# Side-chain swaps in a minibinder for a DUF3783 protein

The target is a DUF3783 domain-containing protein from Lachnospiraceae.

Target sequence: MKETILLFNITDRNTKLKLERILLPLKLRIRRIPVSQYGQTLAALCGLEEPADLPSESAVTPSFSDPMMIFAGLSEMTLDRVLTGLRAQQIRIPYKAILTPTNQHWTPEECFIEIKKEHEQMHGLNQ

Starting binder: MSSFEEAEGKYSFQIYRYVKRKYKELKKELKKNPKDKELKERFKKIEKLYKDMKEFYGEIDELLQ

Predicted structure:
């Protein structure tokens, strides 16, 4: 599959510009997912499956509003470059995951819930 | 506390677990094919990532074992 990064709820202009600076030179497939597509699976959003037909009344407000990044099929070199760039530009997006055979069948909200659960668990252990 | 905040803002534990697993896989493959230049380069990249992230997540990972 082509190296792909899915972006959710990235609305801050400064963050968008910083991400563009990092990601465009890497020649990745970058998808900024509109809220109307949050009914799709991650697999469909990455082009691994045909998109589902969504109702015309699909929500215009997100089911979750926190920024999230999903990395699909990135080489080790590309992953290193992305993470290094995020650090250098001081971009703080704590909800990130790798696309897997399991989570590719989830919607973005389902994936976010799992990431957030783990984040809260780690926060508690770091006390 | 700021060290944990820095890690969670720039990395994530889910990425760390993937990187750790990949590190172990590539290390095993490199032992089988020690002259494979492409595998060496891939291993160098994942090893760097793993060591960087282990600084932040290593102790927490041990607690979850």
């Amino acid at each position: 599959m082509k190296e792909t990064i899915l972006l959710f709820n990235i609305t801050d202009r400064n963050t968008k510009l910083k991400l563009e600076r990092i990601l465009l030179p890497l020649k990745l497939r970058i998808r900024r997912i509109p809220v109307s597509q949050y009914g799709q699976t991650l697999a469909a959003l990455c082009g691994l499956e045909e998109p589902a037909d969504l109702p015309s009344e699909s929500a215009v407000t997100p089911s979750f509003s926190d920024p999230m990044m999903i990395f699909a099929g990135l080489s080790e070199m590309t992953l290193d470059r992305v993470l290094t760039g995020l650090r250098a530009q001081q971009i703080r997006i704590p909800y990130k995951a790798i696309l897997t055979p399991t989570n590719q069948h989830w919607t973005p909200e389902e994936c976010f819930i799992e990431i957030k659960k783990e984040h809260e668990q780690m926060h508690g252990l770091n006390q | 506390m700021s060290s944990f905040e820095e890690a969670e803002g720039k990395y994530s534990f889910q990425i760390y677990r993937y990187v750790k697993r990949k590190y172990k896989e590539l290390k095993k493959e490199l032992k089988k094919n020690p002259k494979d230049k492409e595998l060496k380069e891939r291993f160098k990249k994942i090893e760097k990532l793993y060591k960087d992230m282990k600084e932040f997540y290593g102790e927490i990972d041990e607690l979850l074992q």

Every structure and binding outcome here comes from computation, not from measurement.

## 1. E5D + K10R + I15N + R42P

The binder's E5 and K10, in helix 1, make backbone hydrogen bonds to target R92 and K96, respectively. I15, in helix 2, nestles against target strand residues F71, K96, A97 and I98, while R42, in helix 3, forms a salt bridge with target E76. What do these swaps do to binding?

Result: Predicted binding is severely impaired, and no reliable docked arrangement emerges. A polar asparagine on a greasy patch and a proline in a helix are both plausible causes, but neither is tested alone.

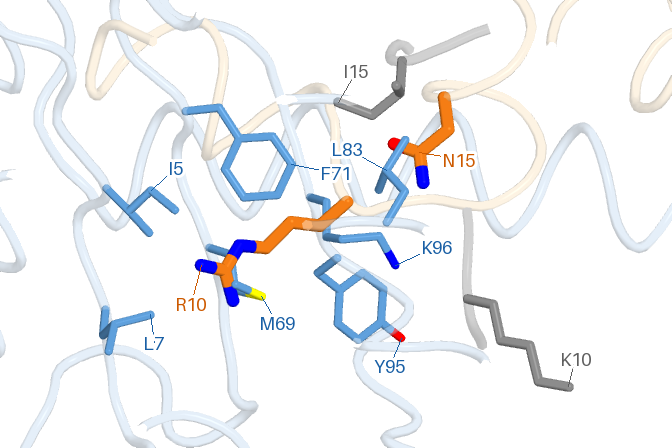
I15N and K10R overlaid on the earlier pose near target F71, L83 and K96, with old side chains gray, new ones orange and target residues blue. These views use one predicted model apiece and draw its polar contacts as dashes; the discussion ignores those that don't recur across predictions.

## 2. E8Y + G9M + Y11Q + Q14L

Binder E8 and Q14 hydrogen-bond to target H119 and E118, respectively. G9 pairs backbones with target I93, and Y11 leans on target L83. Where does this variant stand against the starting design?

Result: Far behind, by prediction, with its position on the target uncertain. Lost polar contacts or added bulk at the glycine could be responsible. The starting binder remains the working design.

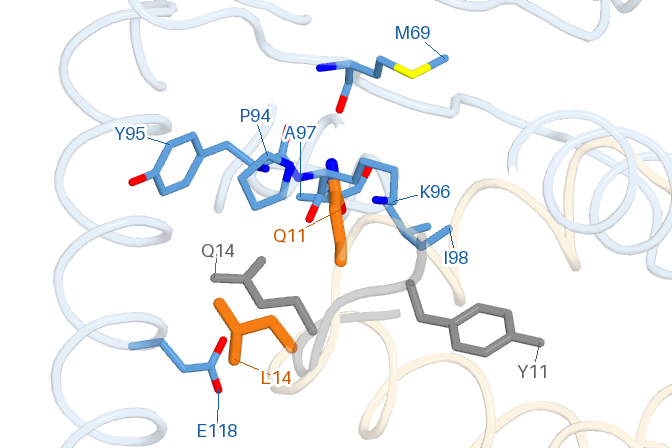
Y11Q and Q14L overlaid on the earlier pose near target K96, I98 and E118.

## 3. R42K

Binder R42 lies against target E76 and pairs with its negative charge. Does a lysine here bind more tightly or more loosely?

Result: Much more loosely in the prediction, which yields no dependable complex. Lysine keeps the charge, so arginine's reach and broad hydrogen-bonding tip may be what matters.

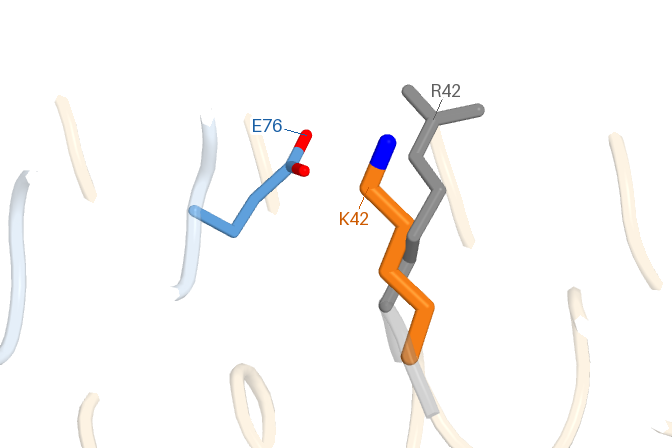
R42K overlaid on the earlier pose beside target E76.

## 4. I46V

One turn along helix 3, binder I46 also touches target E76. Is shortening it to valine bad news?

Result: Yes, very bad news for predicted binding, and the docking becomes uncertain. The missing carbon may loosen local packing, though this contact hardly explains so large a drop.

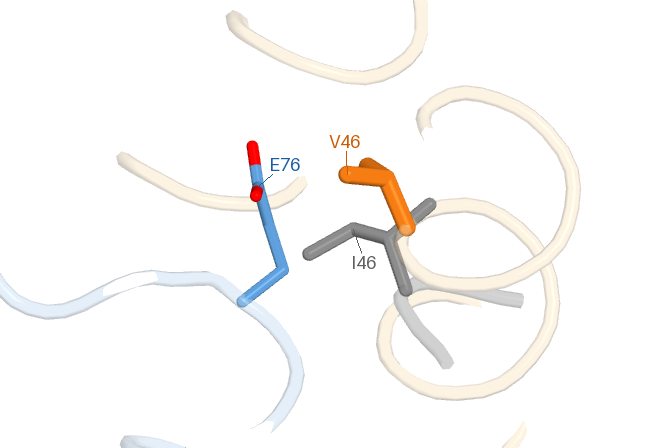
I46V beside target E76.

## 5. R17A

Binder R17, in helix 2, makes a salt bridge with target E118. Would alanine leave binding unaffected?

Result: No, computed binding drops sharply, with no trustworthy placement on the target. Alanine cannot form the bridge, but without a reliable structure it is unclear whether that is the cause.

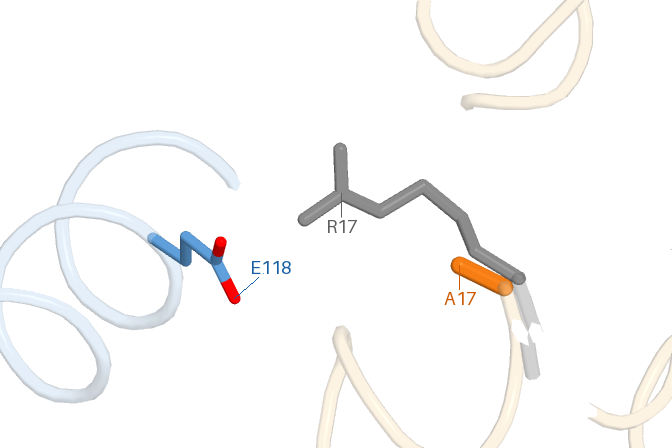
R17A beside target E118.

## 6. F4P + R17V + L49Y + I60Y

Binder F4 and I60 both rest on M122 and N126 in the target's last helix. R17 pairs with target E118, and L49 meets target L79 and D80. Should these swaps help the binder engage?

Result: No, they are expected to hinder it greatly, leaving no convincing complex. Proline could disturb helix 1 and the tyrosines could crowd the interface, but their effects cannot be separated.

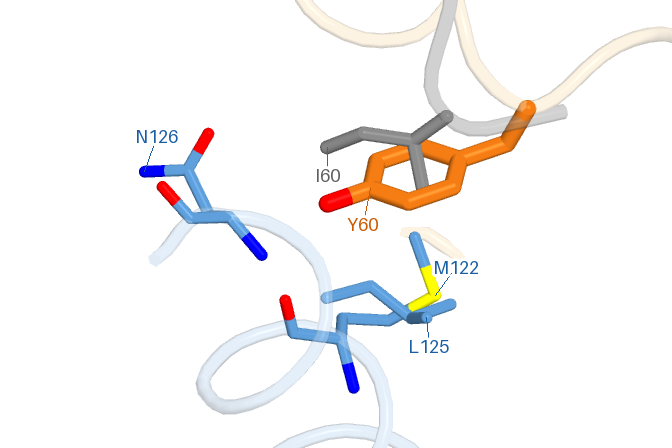
I60Y overlaid on the earlier pose near target M122, L125 and N126.

## 7. F13H

At the start of helix 2, binder F13 sits against target E118 and M122. How does histidine change binding?

Result: Predicted binding improves greatly, and F13H enters the working design. H13 keeps both neighbors and adds a hydrogen bond to target E118. Next door, binder S12 gains contacts with target K96 and the backbone of P94. A ring that both packs and hydrogen-bonds may help this particular design settle into place.

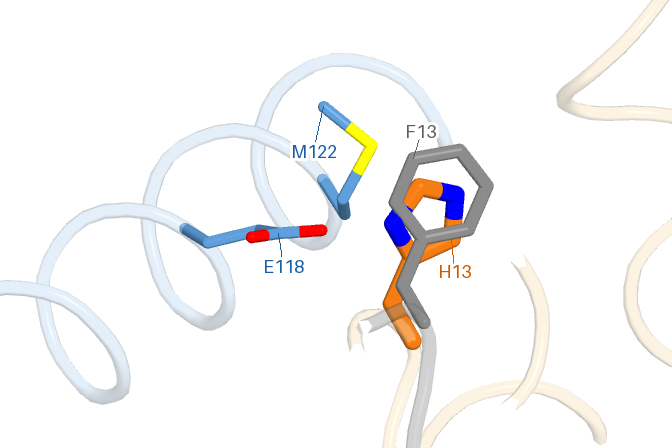
F13H with target E118 and M122.

## 8. I60P

Binder I60, late in helix 3, now only grazes target M122 and N126. Where does a proline variant stand relative to the working design?

Result: Far behind in predicted binding, with the docking unresolved. So little direct contact is at stake that the likelier problem is structural: proline lacks the backbone hydrogen that helices use to hold together.

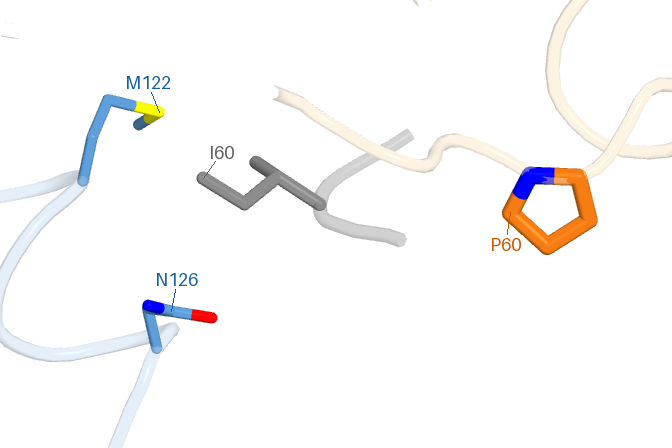
I60P overlaid on the earlier pose near target M122 and N126.

## 9. G9E + Y11F + H13F + I15V

Binder G9 bonds to the backbone of target I93, Y11 hydrogen-bonds to target R87, and H13 to target E118. I15 covers the target's strand patch. Is the variant's grip tighter or looser?

Result: Far looser, as modelled. E9 gains a salt bridge to target R92 but loses the backbone pairing. Neither phenylalanine keeps its predecessor's hydrogen bond, and V15 falls short of target A97 and I98. Together, these losses probably outweigh the new bridge.

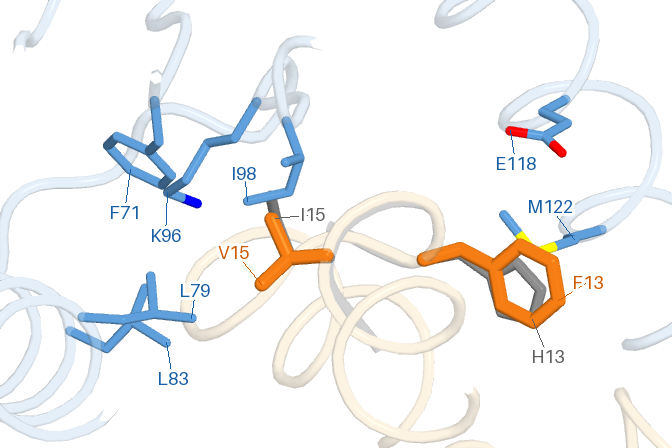
I15V and H13F with target F71, K96, I98, E118 and M122.

## 10. S3A + K10Y + R21F + K45V

Binder S3 and R21 have no lasting contact with the target. K10 lies against target R87, another positive charge, and K45 touches target E76 and M77. Is this combination bad news?

Result: No, it is good news for predicted binding, and all four swaps join the working design. Y10 spreads across target R87, Q90 and R92, hydrogen-bonding to R92. V45 adds contact with target D80, while A3 and F21 stay out of the interface. Binder K22 also gains a salt bridge to target E76. Less repulsion and broader packing may contribute, though no single swap can claim the gain.

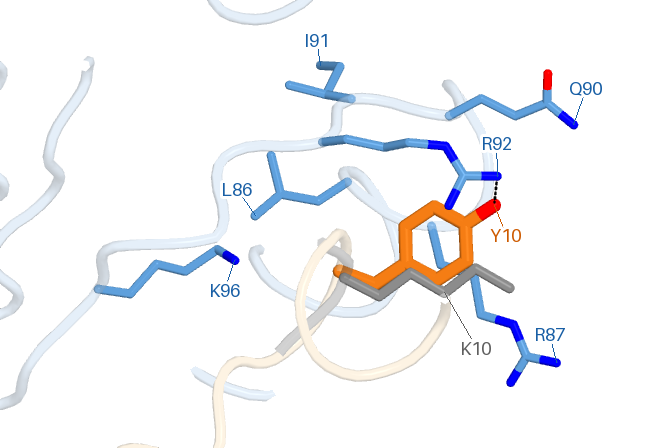
K10Y with target R87, Q90 and R92.

## 11. Y10E + H13F + K22E + I60P

Binder Y10 covers target R87, Q90 and R92, and H13 bonds to target E118. K22 pairs with target E76, while I60 just brushes target M122. Would binding be unaffected by these swaps?

Result: No, it is predicted to fall steeply. E10 forms a salt bridge with target R87 but gives up Q90 and R92, F13 lacks the hydrogen bond, and P60 loses touch. E22 now faces a like charge in target E76. Repulsion, reduced packing and a strained helix could all play a part.

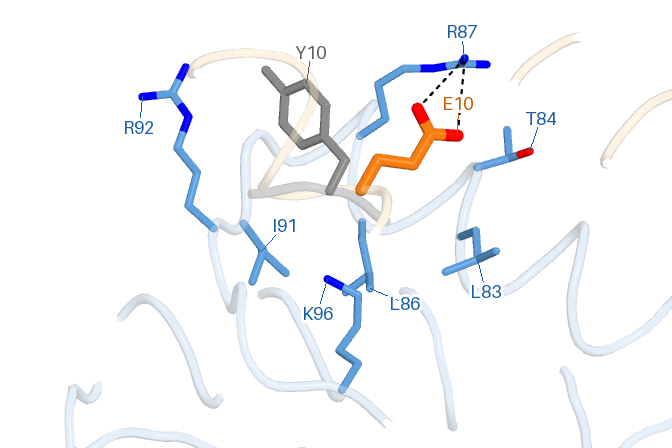
Y10E with target R87, R92 and K96.

## 12. F4M + E8L + E55R + L64V

Binder F4 spans target M122, H123 and N126, and E8 hydrogen-bonds to target H119. In helix 3, E55 skims target R87 and L64 rests on target L125. Would you expect these swaps to aid engagement?

Result: No, they are predicted to hinder it. L8 makes broader contact with the target's last helix but loses the hydrogen bond. M4 retains only target N126, V64 scarcely reaches target L125, and R55 puts positive charge near target R87. The extra packing at position 8 apparently cannot cover the combined costs.

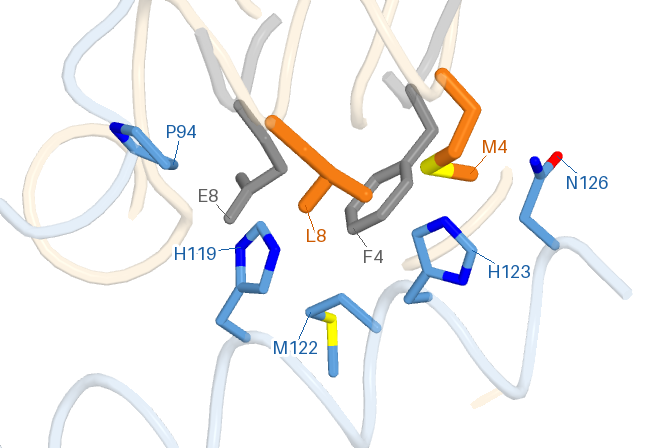
E8L and F4M with target H119, M122, H123 and N126.

## 13. E5K + E8A + K48H + L49S

Binder E5 lightly contacts target H123, and E8 bonds to target H119. K48 makes a salt bridge with target D80 and a hydrogen bond to T84, while L49 lies against target L79, D80 and L83. What is the effect on binding?

Result: Modelled binding is badly impaired. K5 has no stable partner, and A8 touches target H123 instead of H119. H48 and S49 both hydrogen-bond to target D80, probably a poor exchange for a salt bridge and hydrophobic packing, although the helix 1 swaps may share the blame.

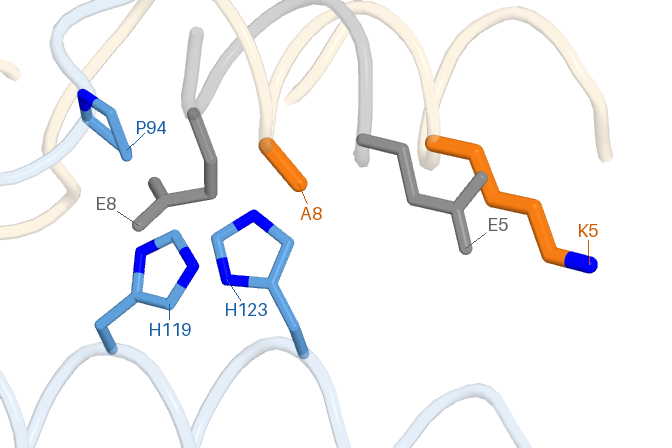
E8A and E5K with target P94, H119 and H123.

## 14. R17E

Binder R17 still pairs with target E118, and this step reverses its charge. Does the variant land ahead of the working design, behind it or level?

Result: About level in predicted binding, so R17 stays. E17 makes no persistent target contact. Elsewhere, binder I15 picks up target L83, and K48 loses its packing against target D80. The bridge to E118 seems dispensable here. Alanine's heavy cost in step 5 arose in a different background, and the contacts do not explain the contrast.

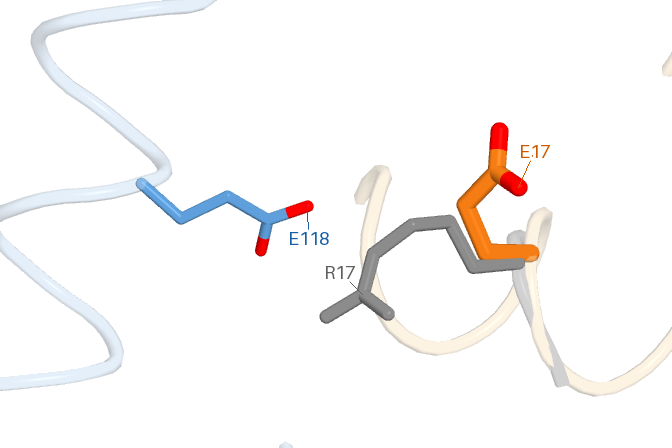
R17E beside target E118.

## 15. H13F

Binder H13 touches target M122 and hydrogen-bonds to target E118. Does restoring phenylalanine, with nothing else changed, tighten or loosen binding?

Result: Neither; it is predicted to bind about as well, and H13 is retained. F13 keeps the packing without the hydrogen bond, while binder I60 regains contact with target M122 and N126. Histidine's advantage seems to depend on context, perhaps mattering less once the step 10 swaps are present.

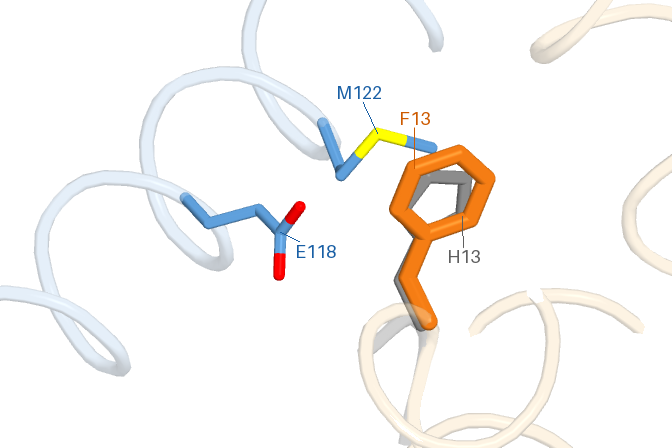
H13F with target E118 and M122.

## 16. Y10E

Binder Y10 lies across target R87 and the loop residues Q90 and R92, with a hydrogen bond to R92. Is glutamate, on its own, bad news here?

Result: Yes, predicted binding is weaker, so Y10 stays. E10 makes a salt bridge with target R87 and keeps the backbone bond to K96, but loses Q90 and R92. Tyrosine's broad coverage appears to be worth more than a matched charge.

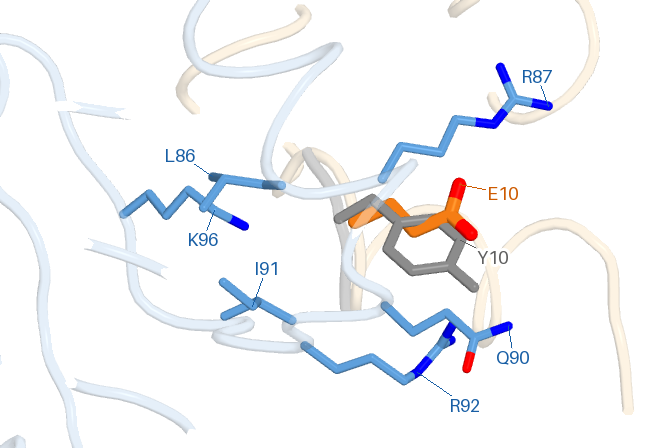
Y10E with target R87, Q90, R92 and K96.

## The final design

The best design carries F13H from step 7 and S3A + K10Y + R21F + K45V from step 10. It is predicted to bind far better than the start, with a confidently modelled interface.

Final binder: MSAFEEAEGYYSHQIYRYVKFKYKELKKELKKNPKDKELKERFKVIEKLYKDMKEFYGEIDELLQ

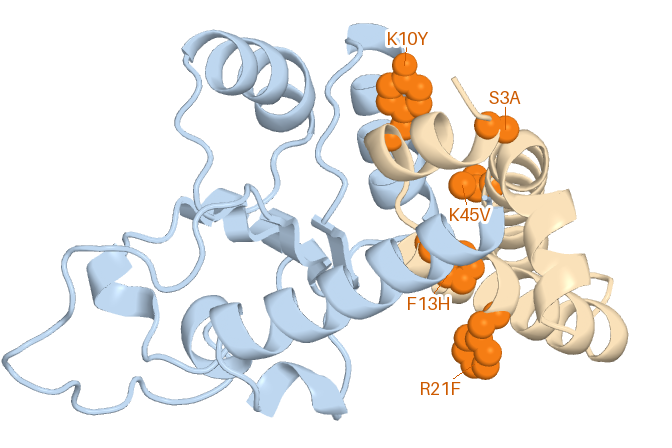
The final complex, with the target pale blue, the binder pale orange and side chains that differ from the start as orange spheres.

## What this target wants

Along the target's strands and neighboring loop, the predictions favor a full-sized hydrophobic residue at binder position 15, glycine at 9 for backbone pairing, and tyrosines at 10 and 11. Of these, only position 10 is tested alone, and there the aromatic ring beats an acid.

Against the target helix bearing E76 and D80, single swaps in the starting binder favor arginine over lysine at 42 and isoleucine over valine at 46. Grouped swaps suggest keeping positive charges at binder positions 22 and 48, and leucine at 49.

On the target's last helix, the favored design places large hydrophobic residues at binder positions 4 and 64, a hydrogen-bonding glutamate at 8 and a ring at 13. Histidine there helps the starting binder, while the final one accepts phenylalanine too and can spare the salt bridge at 17.

The predictions argue against proline in the binder's helices, most directly at 60. More tentatively, they discourage adding like charges beside target E76 or R87, or giving up broad packing for a new polar contact.